A binder to this DUF3310 domain-containing protein from Actinomycetota faced a chemically mixed site: helices bearing methionine, leucine, tryptophan and cysteine, interspersed with a few basic residues and bordered by loops. Covering such a surface means fitting its nonpolar side chains closely without leaving polar groups buried and unpaired. The binder was a 120-residue nanobody, whose starting version could not be placed on the target with confidence. All structures and binding effects described here were predicted by computation, and none was measured.

Target sequence: MCQVMGIDMTENEITLTRDAGCPEHYRGDGFITCSRAMKSALAMWPAAMVLCSTMSIWWWCCAFKYMWRCMVKGKTLEYIDKAIDCLYRLRKEIKPCVKSQMKADRIIVGKSVEDR

Starting nanobody: QVQLQESGGGLVQAGGSLRLSCAASGSDSFFPLMGWYRQAPGKQRELLASILSNGNTAYADSVKDRFTISRDNAKNTVYLQINSLKPEDTAVYYCNSFAFYDPDNPGQYWGQGTQVTVSS

Folding the sequences together gives this model.
Amino acid sequence: MCQVMGIDMTENEITLTRDAGCPEHYRGDGFITCSRAMKSALAMWPAAMVLCSTMSIWWWCCAFKYMWRCMVKGKTLEYIDKAIDCLYRLRKEIKPCVKSQMKADRIIVGKSVEDR
Amino acid sequence: QVQLQESGGGLVQAGGSLRLSCAASGSDSFFPLMGWYRQAPGKQRELLASILSNGNTAYADSVKDRFTISRDNAKNTVYLQINSLKPEDTAVYYCNSFAFYDPDNPGQYWGQGTQVTVSS
């Protein structure tokens, strides 16, 4: 199991430590592992979207995981297909949330371009 | 395998407060999202609050003024402070998390729940 926390806290500095125990297909360069990259990406995730669909976090993470590993240790097409399935499910979860936000933006901003 | 264990429920007078805890154990799994739900008898389970691993939070409108979610990443524990309790807050409160474990065993995990009973 990949360790998520690899930060070494010393006097006003944060240093990433090597995660040698992380499985090869998630290890990356040993410092930016799949889990650490995923944590960074999720830092940008809007709270409103989380409340709208908590399952979207899951499908996004699964797609990210499959894309991260698909070129490592074989089974490339199998993992690409799994990632596509996860992205499809993510889109279904997010679509109502994006539509609701777009309608709110059109009202708040006033004049807006109709979605293509 | 991830296991979630809630605690901190109980019987409390209206206007009172409780602090619920949920500890995640079983592995060094990544928990990108943890949250609290509740279910009153005869009703559907409702999302109350969520917290991301970076500390960002989201609240249902019905509780945003009275409930506060927080987490301690070092302990993989999430908390729900519930204040100004009303009889309609009586429910079983559930912890929920997603765990980043095995591609063939993705999981949304639920605790067994902790009862909160608010008397008038």
């Amino acid at each position: 199991m990949c360790q998520v926390m690899g930060i070494d806290m010393t006097e006003n500095e944060i240093t990433l430590t090597r995660d040698a125990g992380c499985p090869e297909h998630y290890r990356g360069d040993g410092f930016i592992t799949c889990s650490r990259a995923m944590k960074s990406a999720l830092a940008m995730w809007p709270a409103a979207m989380v409340l709208c669909s908590t399952m979207s976090i899951w499908w996004w993470c699964c797609a990210f995981k499959y894309m991260w590993r698909c070129m490592v240790k074989g089974k490339t097409l199998e993992y690409i297909d799994k990632a596509i399935d996860c992205l499809y499910r993510l889109r279904k979860e997010i679509k109502p949330c994006v539509k609701s936000q777009m309608k709110a933006d059109r009202i708040i901003v006033g004049k807006s371009v109709e979605d293509r | 395998q991830v296991q979630l264990q809630e605690s901190g429920g109980g019987l409390v007078q209206a206007g009172g407060s409780l602090r619920l805890s949920c500890a995640a154990s079983g592995s060094d799994s990544f928990f990108p999202l943890m949250g609290w739900y509740r279910q009153a008898p005869g009703k559907q389970r409702e999302l109350l609050a969520s917290i991301l691993s970076n500390g960002n939070t989201a609240y249902a409108d019905s509780v945003k003024d009275r409930f506060t979610i927080s987490r301690d990443n070092a302990k993989n524990t999430v908390y729900l402070q519930i204040n100004s309790l009303k009889p309609e807050d009586t429910a079983v409160y559930y912890c929920n998390s997603f765990a980043f474990y095995d591609p063939d065993n993705p999981g949304q995990y639920w605790g067994q729940g902790t009862q909160v009973t608010v008397s008038s």

Numbering runs sequentially along each chain and follows no antibody scheme. Every swap was in the nanobody, and each step was made on, and compared with, the working design, meaning the best one up to that point.

## Step 1: N54→S

N54→S, in CDR2, gave a predicted gain. The nanobody now had a credible pose, in which its S54 rested against target A43. With no reliable earlier pose to compare, the cause was uncertain, though a shorter polar side chain may have fitted more easily against the helix. This variant became the working design.

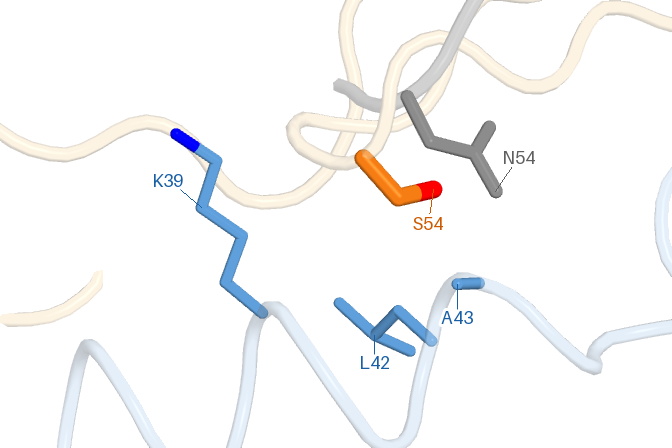
N54→S beside target K39, L42 and A43, with the old side chain in gray, the new one in orange and target residues in blue, as in all the close-ups. These views use one predicted model apiece and draw its polar contacts as dashes; the text goes by what most predictions agree on, which may be fewer bonds.

## Step 2: L33→F

With L33→F in CDR1, predicted affinity increased greatly. Leucine had lain against target T54 and I57, and phenylalanine kept the same partners. Elsewhere, binder F30 reached target V4, while the backbone of binder F100 lost a hydrogen bond to target K65. The broader, flatter ring probably covered this patch of helix more completely. F33 was carried forward.

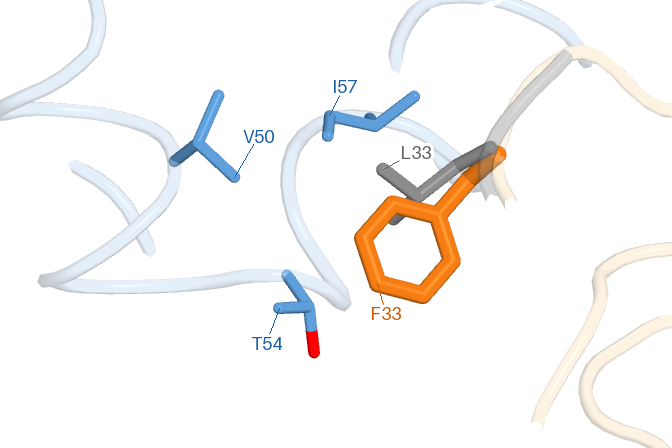
L33→F with target V50, T54 and I57.

## Step 3: P106→M

P106→M, in CDR3, left predicted affinity essentially unchanged. Proline had touched only target W58, whereas the long, flexible methionine also reached C62, K65 and Y66. Its neighbours rearranged: binder F100 traded target M38 for W58 and C62, binder P103 met target Y26, and binder F98 left target M55. These changes may have cancelled out, and the working design kept proline.

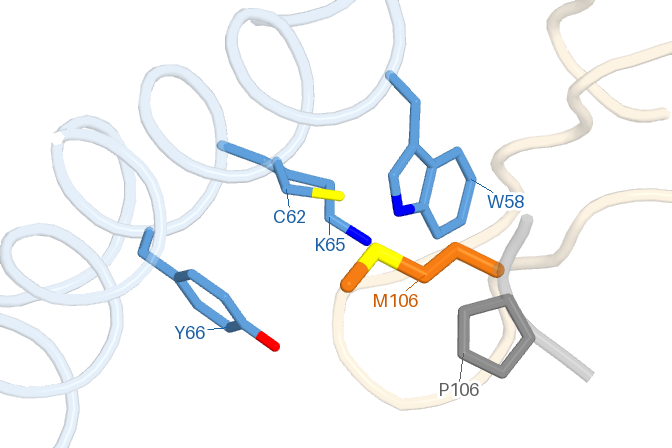
P106→M with target W58, C62, K65 and Y66.

## Step 4: S54→N

Restoring the original residue with S54→N brought a predicted loss. In the working design, binder S54 hydrogen-bonded to the backbone of target L42 and sat against L42 and A43. Asparagine retained only the A43 contact, and nearby binder N56 lost its packing on that residue. The short hydroxyl side chain seemed better placed to reach the target's backbone than the longer amide. Serine stayed.

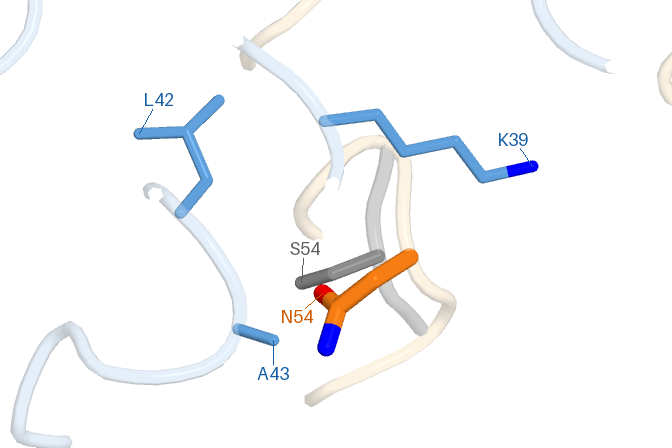
S54→N near target K39, L42 and A43.

## Step 5: F30→T

The modelled interface deteriorated when CDR1 received F30→T. The phenyl ring had spanned target V4, S35 and M38, linking the N-terminal loop to a helix. Threonine touched only S35, presumably because it was too short and polar to cover the valine and methionine. The swap was dropped.

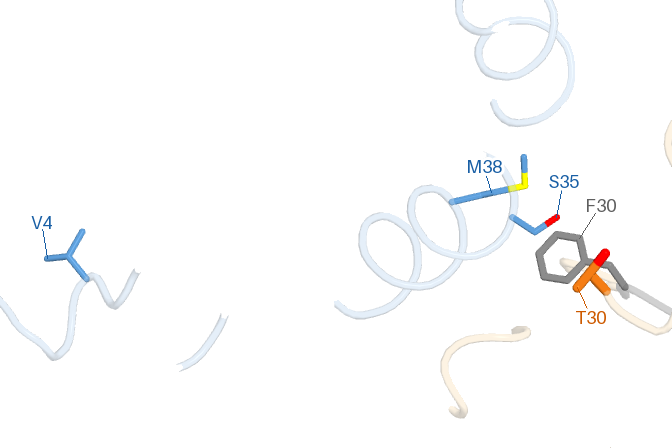
F30→T with target V4, S35 and M38.

## Step 6: F30→L

The F30→L variant was also predicted to bind more weakly. Leucine is nonpolar, yet like threonine it held on to target S35 and gave up V4 and M38. Together, these steps suggested that hydrophobicity alone was insufficient and that the position needed the reach or flat face of a ring. F30 remained.

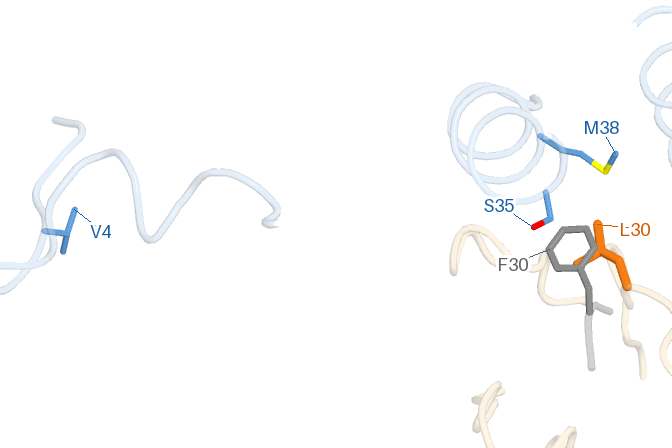
F30→L with target V4, S35 and M38.

## Step 7: S54→G/T57→S/F98→W

The combination S54→G/T57→S/F98→W produced a large predicted loss. In CDR2, glycine lacked the hydroxyl that had bonded to the backbone of target L42, and binder N56 moved its hydrogen bond from the backbone of target A43 to that of W45. Binder position 57 only grazed target A47 with either side chain.

In CDR3, F98 had lain across target T54, M55, I57 and W58, but the bulkier tryptophan kept just M55 and W58. Both the lost hydroxyl and a poorly fitting ring were plausible causes, and they could not be separated. None of the swaps was kept.

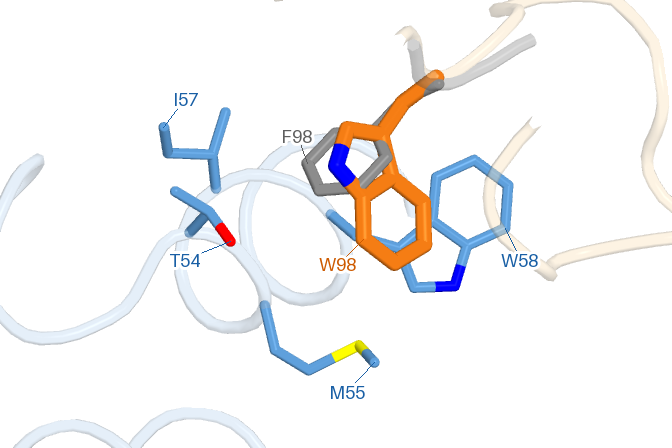
F98→W with target T54, M55, I57 and W58.

## Step 8: L52→F/F98→S/P106→M

Predicted affinity fell sharply with L52→F/F98→S/P106→M, and no dependable pose remained. Previously, binder L52 in CDR2 had touched target W45, and binder F98 had covered the stretch of helix around target I57 and W58. Since P106→M had been neutral alone, suspicion fell on the other swaps: serine removed a large nonpolar surface, and phenylalanine may have crowded W45. The working design stood.

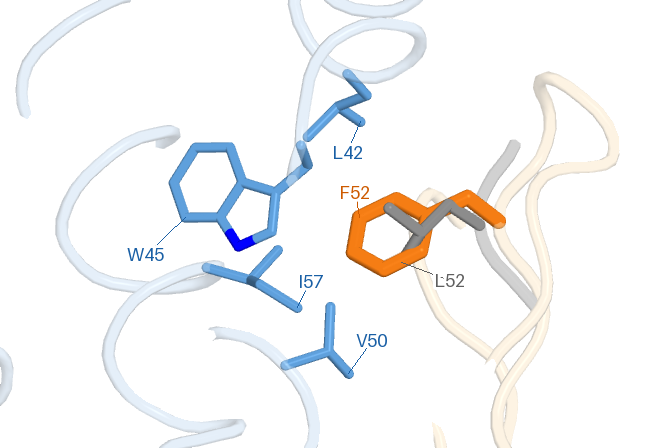
L52→F, with the variant laid onto the earlier design's pose, near target L42, W45, V50 and I57.

## Step 9: F33→A

F33→A caused a large predicted loss, again leaving the nanobody without a reliable placement. A methyl group could hardly replace the ring that had covered target T54 and I57. Alanine, leucine and phenylalanine thus formed a series in which more nonpolar surface went with tighter predicted binding, suggesting that binder position 33 anchored the complex. F33 was retained.

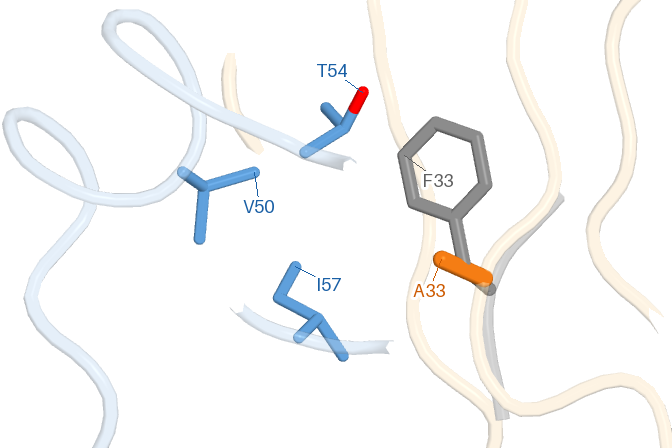
F33→A with target V50, T54 and I57.

## Step 10: P32→Y

After P32→Y in CDR1, the nanobody was predicted to bind far more weakly and could no longer be positioned with confidence. The compact proline had sat against target C61, right next to binder F33. Tyrosine may have been too large for that space, although without a pose no clash could be established. The variant was set aside.

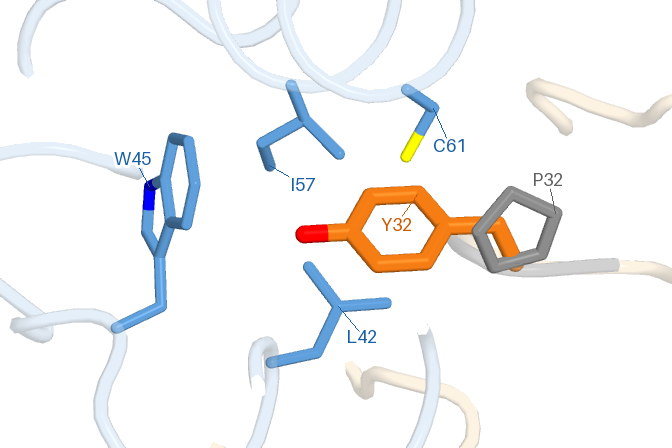
P32→Y, with the variant laid onto the earlier design's pose, near target L42, W45, I57 and C61.

## Step 11: S50→F

S50→F, in CDR2, made no appreciable difference to predicted affinity. Serine had only brushed target V50, while the ring settled on target A47, V50 and L51. However, binder L52 lost target W45, binder A58 lost target A47, and binder F33 exchanged target I57 for V50. The ring appeared to gain surface at its neighbours' expense, and it was not adopted.

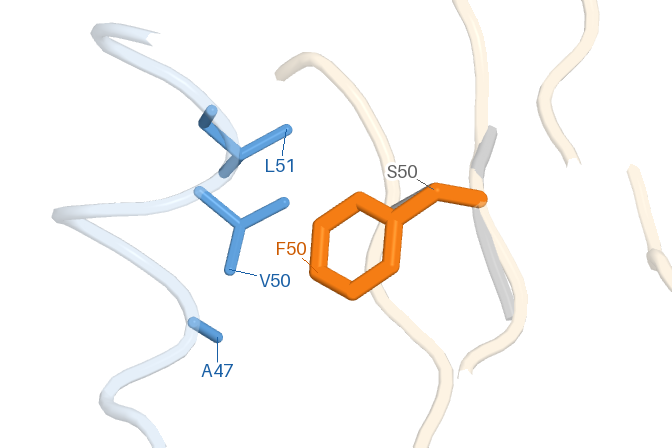
S50→F with target A47, V50 and L51.

## Step 12: P32→V/P106→M/Q108→F

The modelled interface improved with P32→V/P106→M/Q108→F, and the pose shifted. Binder V32 lay against target L42 and I57, where proline had touched C61. In CDR3, M106 extended from target W58 to C61, C62 and K65. Binder Q108 had met only target M55, whereas F108 covered T54, M55 and W58, a largely nonpolar patch well suited to an aromatic ring.

In the new pose, binder F30 left target S35 and M38 for K39, binder F33 added target V50, and framework Y37 of the binder lost a hydrogen bond to target T54. Wider nonpolar coverage was a reasonable explanation, but no single swap could be credited, and M106 alone had earlier changed little. All three entered the working design.

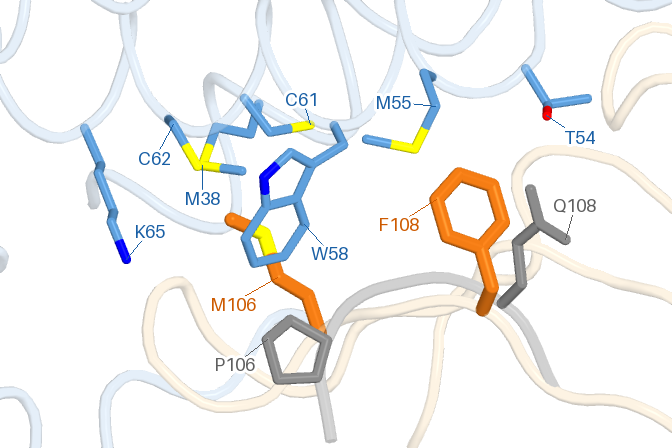
P106→M and Q108→F, with the old binder laid onto the new pose, beside target M38, T54, M55, W58, C61, C62 and K65.

## Step 13: A58→W/F100→W/P103→L

A large predicted loss followed A58→W/F100→W/P103→L. In CDR2, binder A58 had fitted against target A47 and L51, and tryptophan kept only L51. In CDR3, W100 gained a hydrogen bond to target S35 and still covered M38, K39 and L42, but lost V4. Binder L103 preserved most of proline's contacts, including the backbone hydrogen bond to target K65.

The pose moved, and binder F30, L47 and L52 came away from target V4, L51 and W45, respectively. The combined bulk may have unseated the nanobody, though the responsible swap was not isolated. All were discarded.

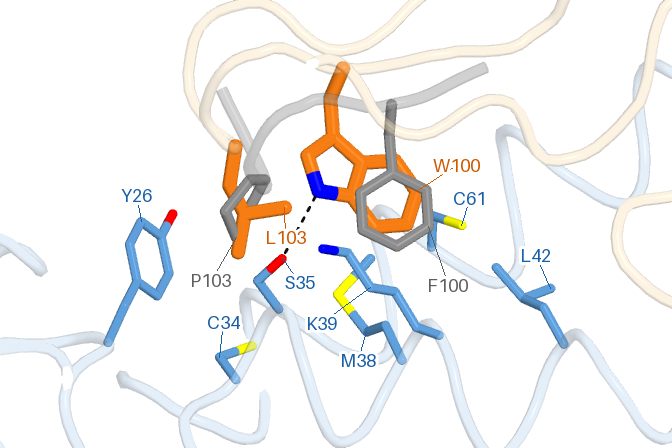
P103→L and F100→W with target Y26, C34, S35, M38, K39, L42 and C61.

## Step 14: S53→L

S53→L, in CDR2, decreased predicted affinity. Serine had only skimmed target L42 and A43, and leucine found no lasting partner. Binder V32 lost target I57, while binder S50 gained a hydrogen bond to the backbone of target A47. The larger side chain perhaps disturbed the neighbouring loops without burying anything itself. The working design kept S53.

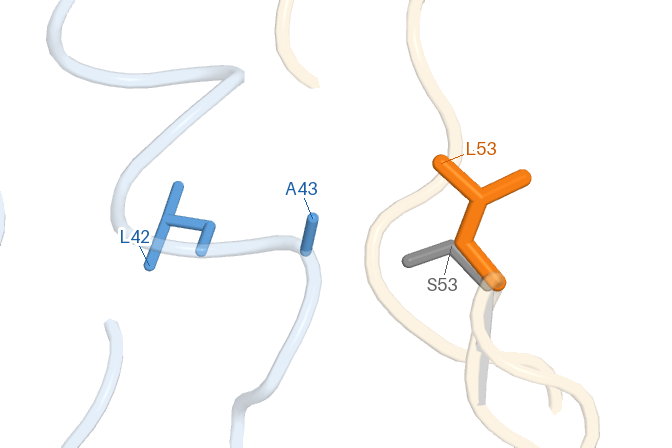
S53→L near target L42 and A43.

## Step 15: F30→W/Y59→N/Y101→H

Predicted affinity held roughly steady with F30→W/Y59→N/Y101→H. Binder W30 left target V4 but kept K39 and added L42 and A43, consistent with a large ring suiting this position. Binder position 59 was marginal to target L51 both before and after.

In CDR3, Y101 had packed against target M1 and Q3, hydrogen-bonded to Q3 and made a backbone-to-backbone hydrogen bond with V4. Histidine surrendered all of this, and binder D102 left target C2. Either those loop contacts mattered little or another swap compensated. The working design was unchanged.

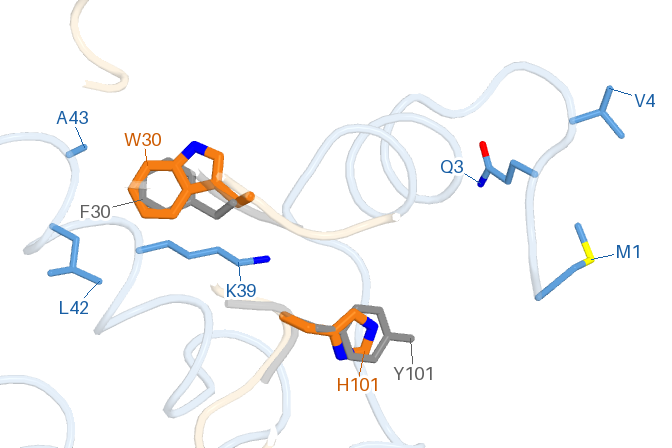
F30→W and Y101→H with target M1, Q3, V4, K39, L42 and A43.

## Step 16: Y101→R

On its own, Y101→R was about neutral for predicted binding. Arginine made only glancing contact with the target's N-terminal residues and S35, with none of tyrosine's hydrogen bonds. This suggested that those bonds contributed little, perhaps because a chain end is mobile and its polar groups are readily satisfied by water. Tyrosine stayed in place.

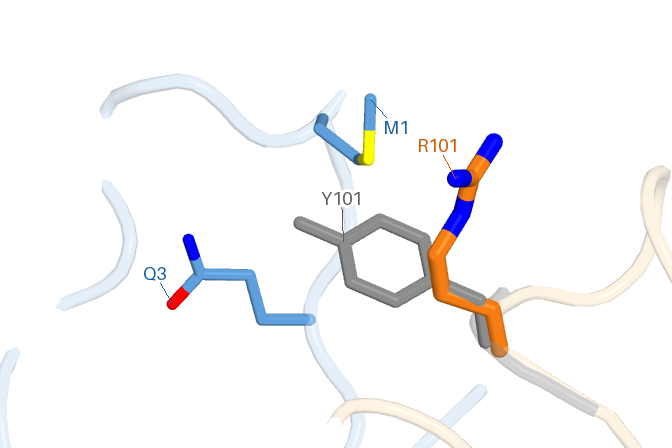
Y101→R near target M1 and Q3.

## Step 17: F98→A

With F98→A, the modelled interface deteriorated severely. The ring had been resting on target I57, W58 and C61, and alanine reached only W58. The pose shifted, bringing binder Y37 back to target T54 while binder V32, F33 and L52 lost target I57, V50 and W45, respectively. F98 therefore seemed to support packing in the other CDRs as well as its own. This single swap also made position 98 a likelier contributor to the losses in steps 7 and 8. Phenylalanine was kept.

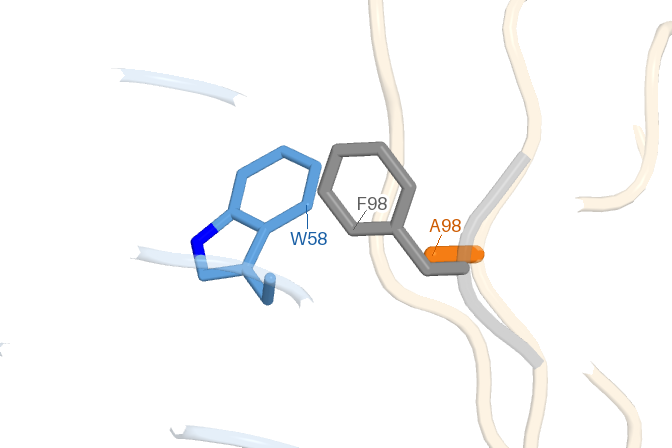
F98→A, with the old binder laid onto the new pose, beside target W58.

## Step 18: F100→Q/N105→I/F108→N

The CDR3 variant F100→Q/N105→I/F108→N was predicted to bind more weakly. Binder F100 had covered target V4, S35, M38, K39 and L42, of which glutamine retained V4 and M38. Binder N108 merely grazed target T54 and M55 and no longer reached W58. Position 105 of the binder went from a faint contact with target M1 to nothing stable. Replacing rings with polar amides on nonpolar surface was the likely cost, though the share of each swap was unknown. The variant was not carried forward.

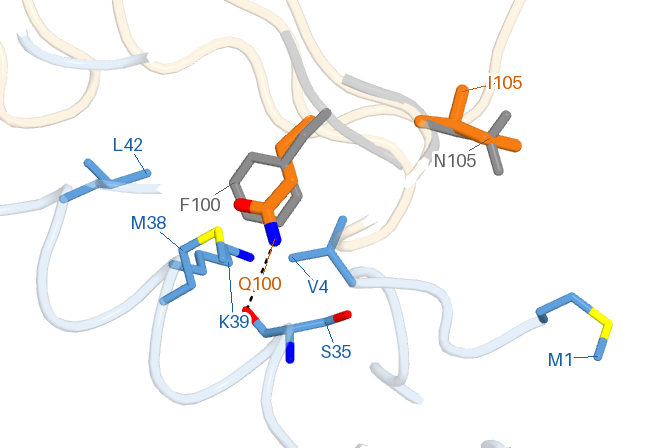
F100→Q and N105→I with target M1, V4, S35, M38, K39 and L42.

## The resulting design

The best design overall was the one from step 12, carrying P32→V/L33→F/N54→S/P106→M/Q108→F. It had a confidently modelled interface and was predicted to bind far more tightly than the starting nanobody.

Final nanobody: QVQLQESGGGLVQAGGSLRLSCAASGSDSFFVFMGWYRQAPGKQRELLASILSSGNTAYADSVKDRFTISRDNAKNTVYLQINSLKPEDTAVYYCNSFAFYDPDNMGFYWGQGTQVTVSS

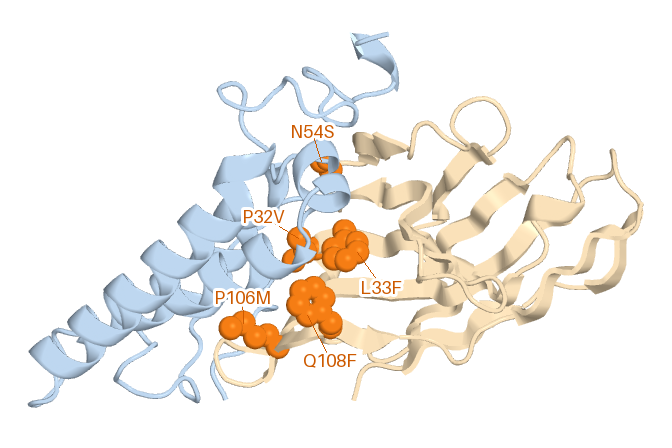
The whole final complex, with the target in pale blue, the nanobody in pale orange and the side chains that differ from the start as orange spheres.

## What the target wanted

The predictions favored broad nonpolar coverage of the target helix running through T54, M55, I57, W58 and C61. Phenylalanines at binder positions 33 and 98 had the strongest support, since reducing either to alanine brought a large predicted loss. Compact V32, flexible M106 and aromatic F108 completed the binder's cover, although their benefit was seen only as a group.

Toward target V4, M38, K39 and L42, the predictions favored a large aromatic side chain at binder position 30 and, less conclusively, phenylalanine at 100. Serine was preferred to asparagine at binder position 54, where it bonded to the target's backbone in an earlier pose, and to leucine at 53. Binder L47, L52 and A58 lined the patch formed by target W45, A47, V50 and L51. Binder D104 made a salt bridge to target K65 and a hydrogen bond to Y26, but its importance was untested. Binder position 101 tolerated change despite its hydrogen bonds.

The predictions argued against shrinking the central rings or making them polar, and against bulky residues at binder positions 32 and 53. Tryptophan at binder 58, 98 or 100 appeared only in combinations that fared much worse. Added bulk was favored where it covered nonpolar target surface without displacing the side chains already fitted around it.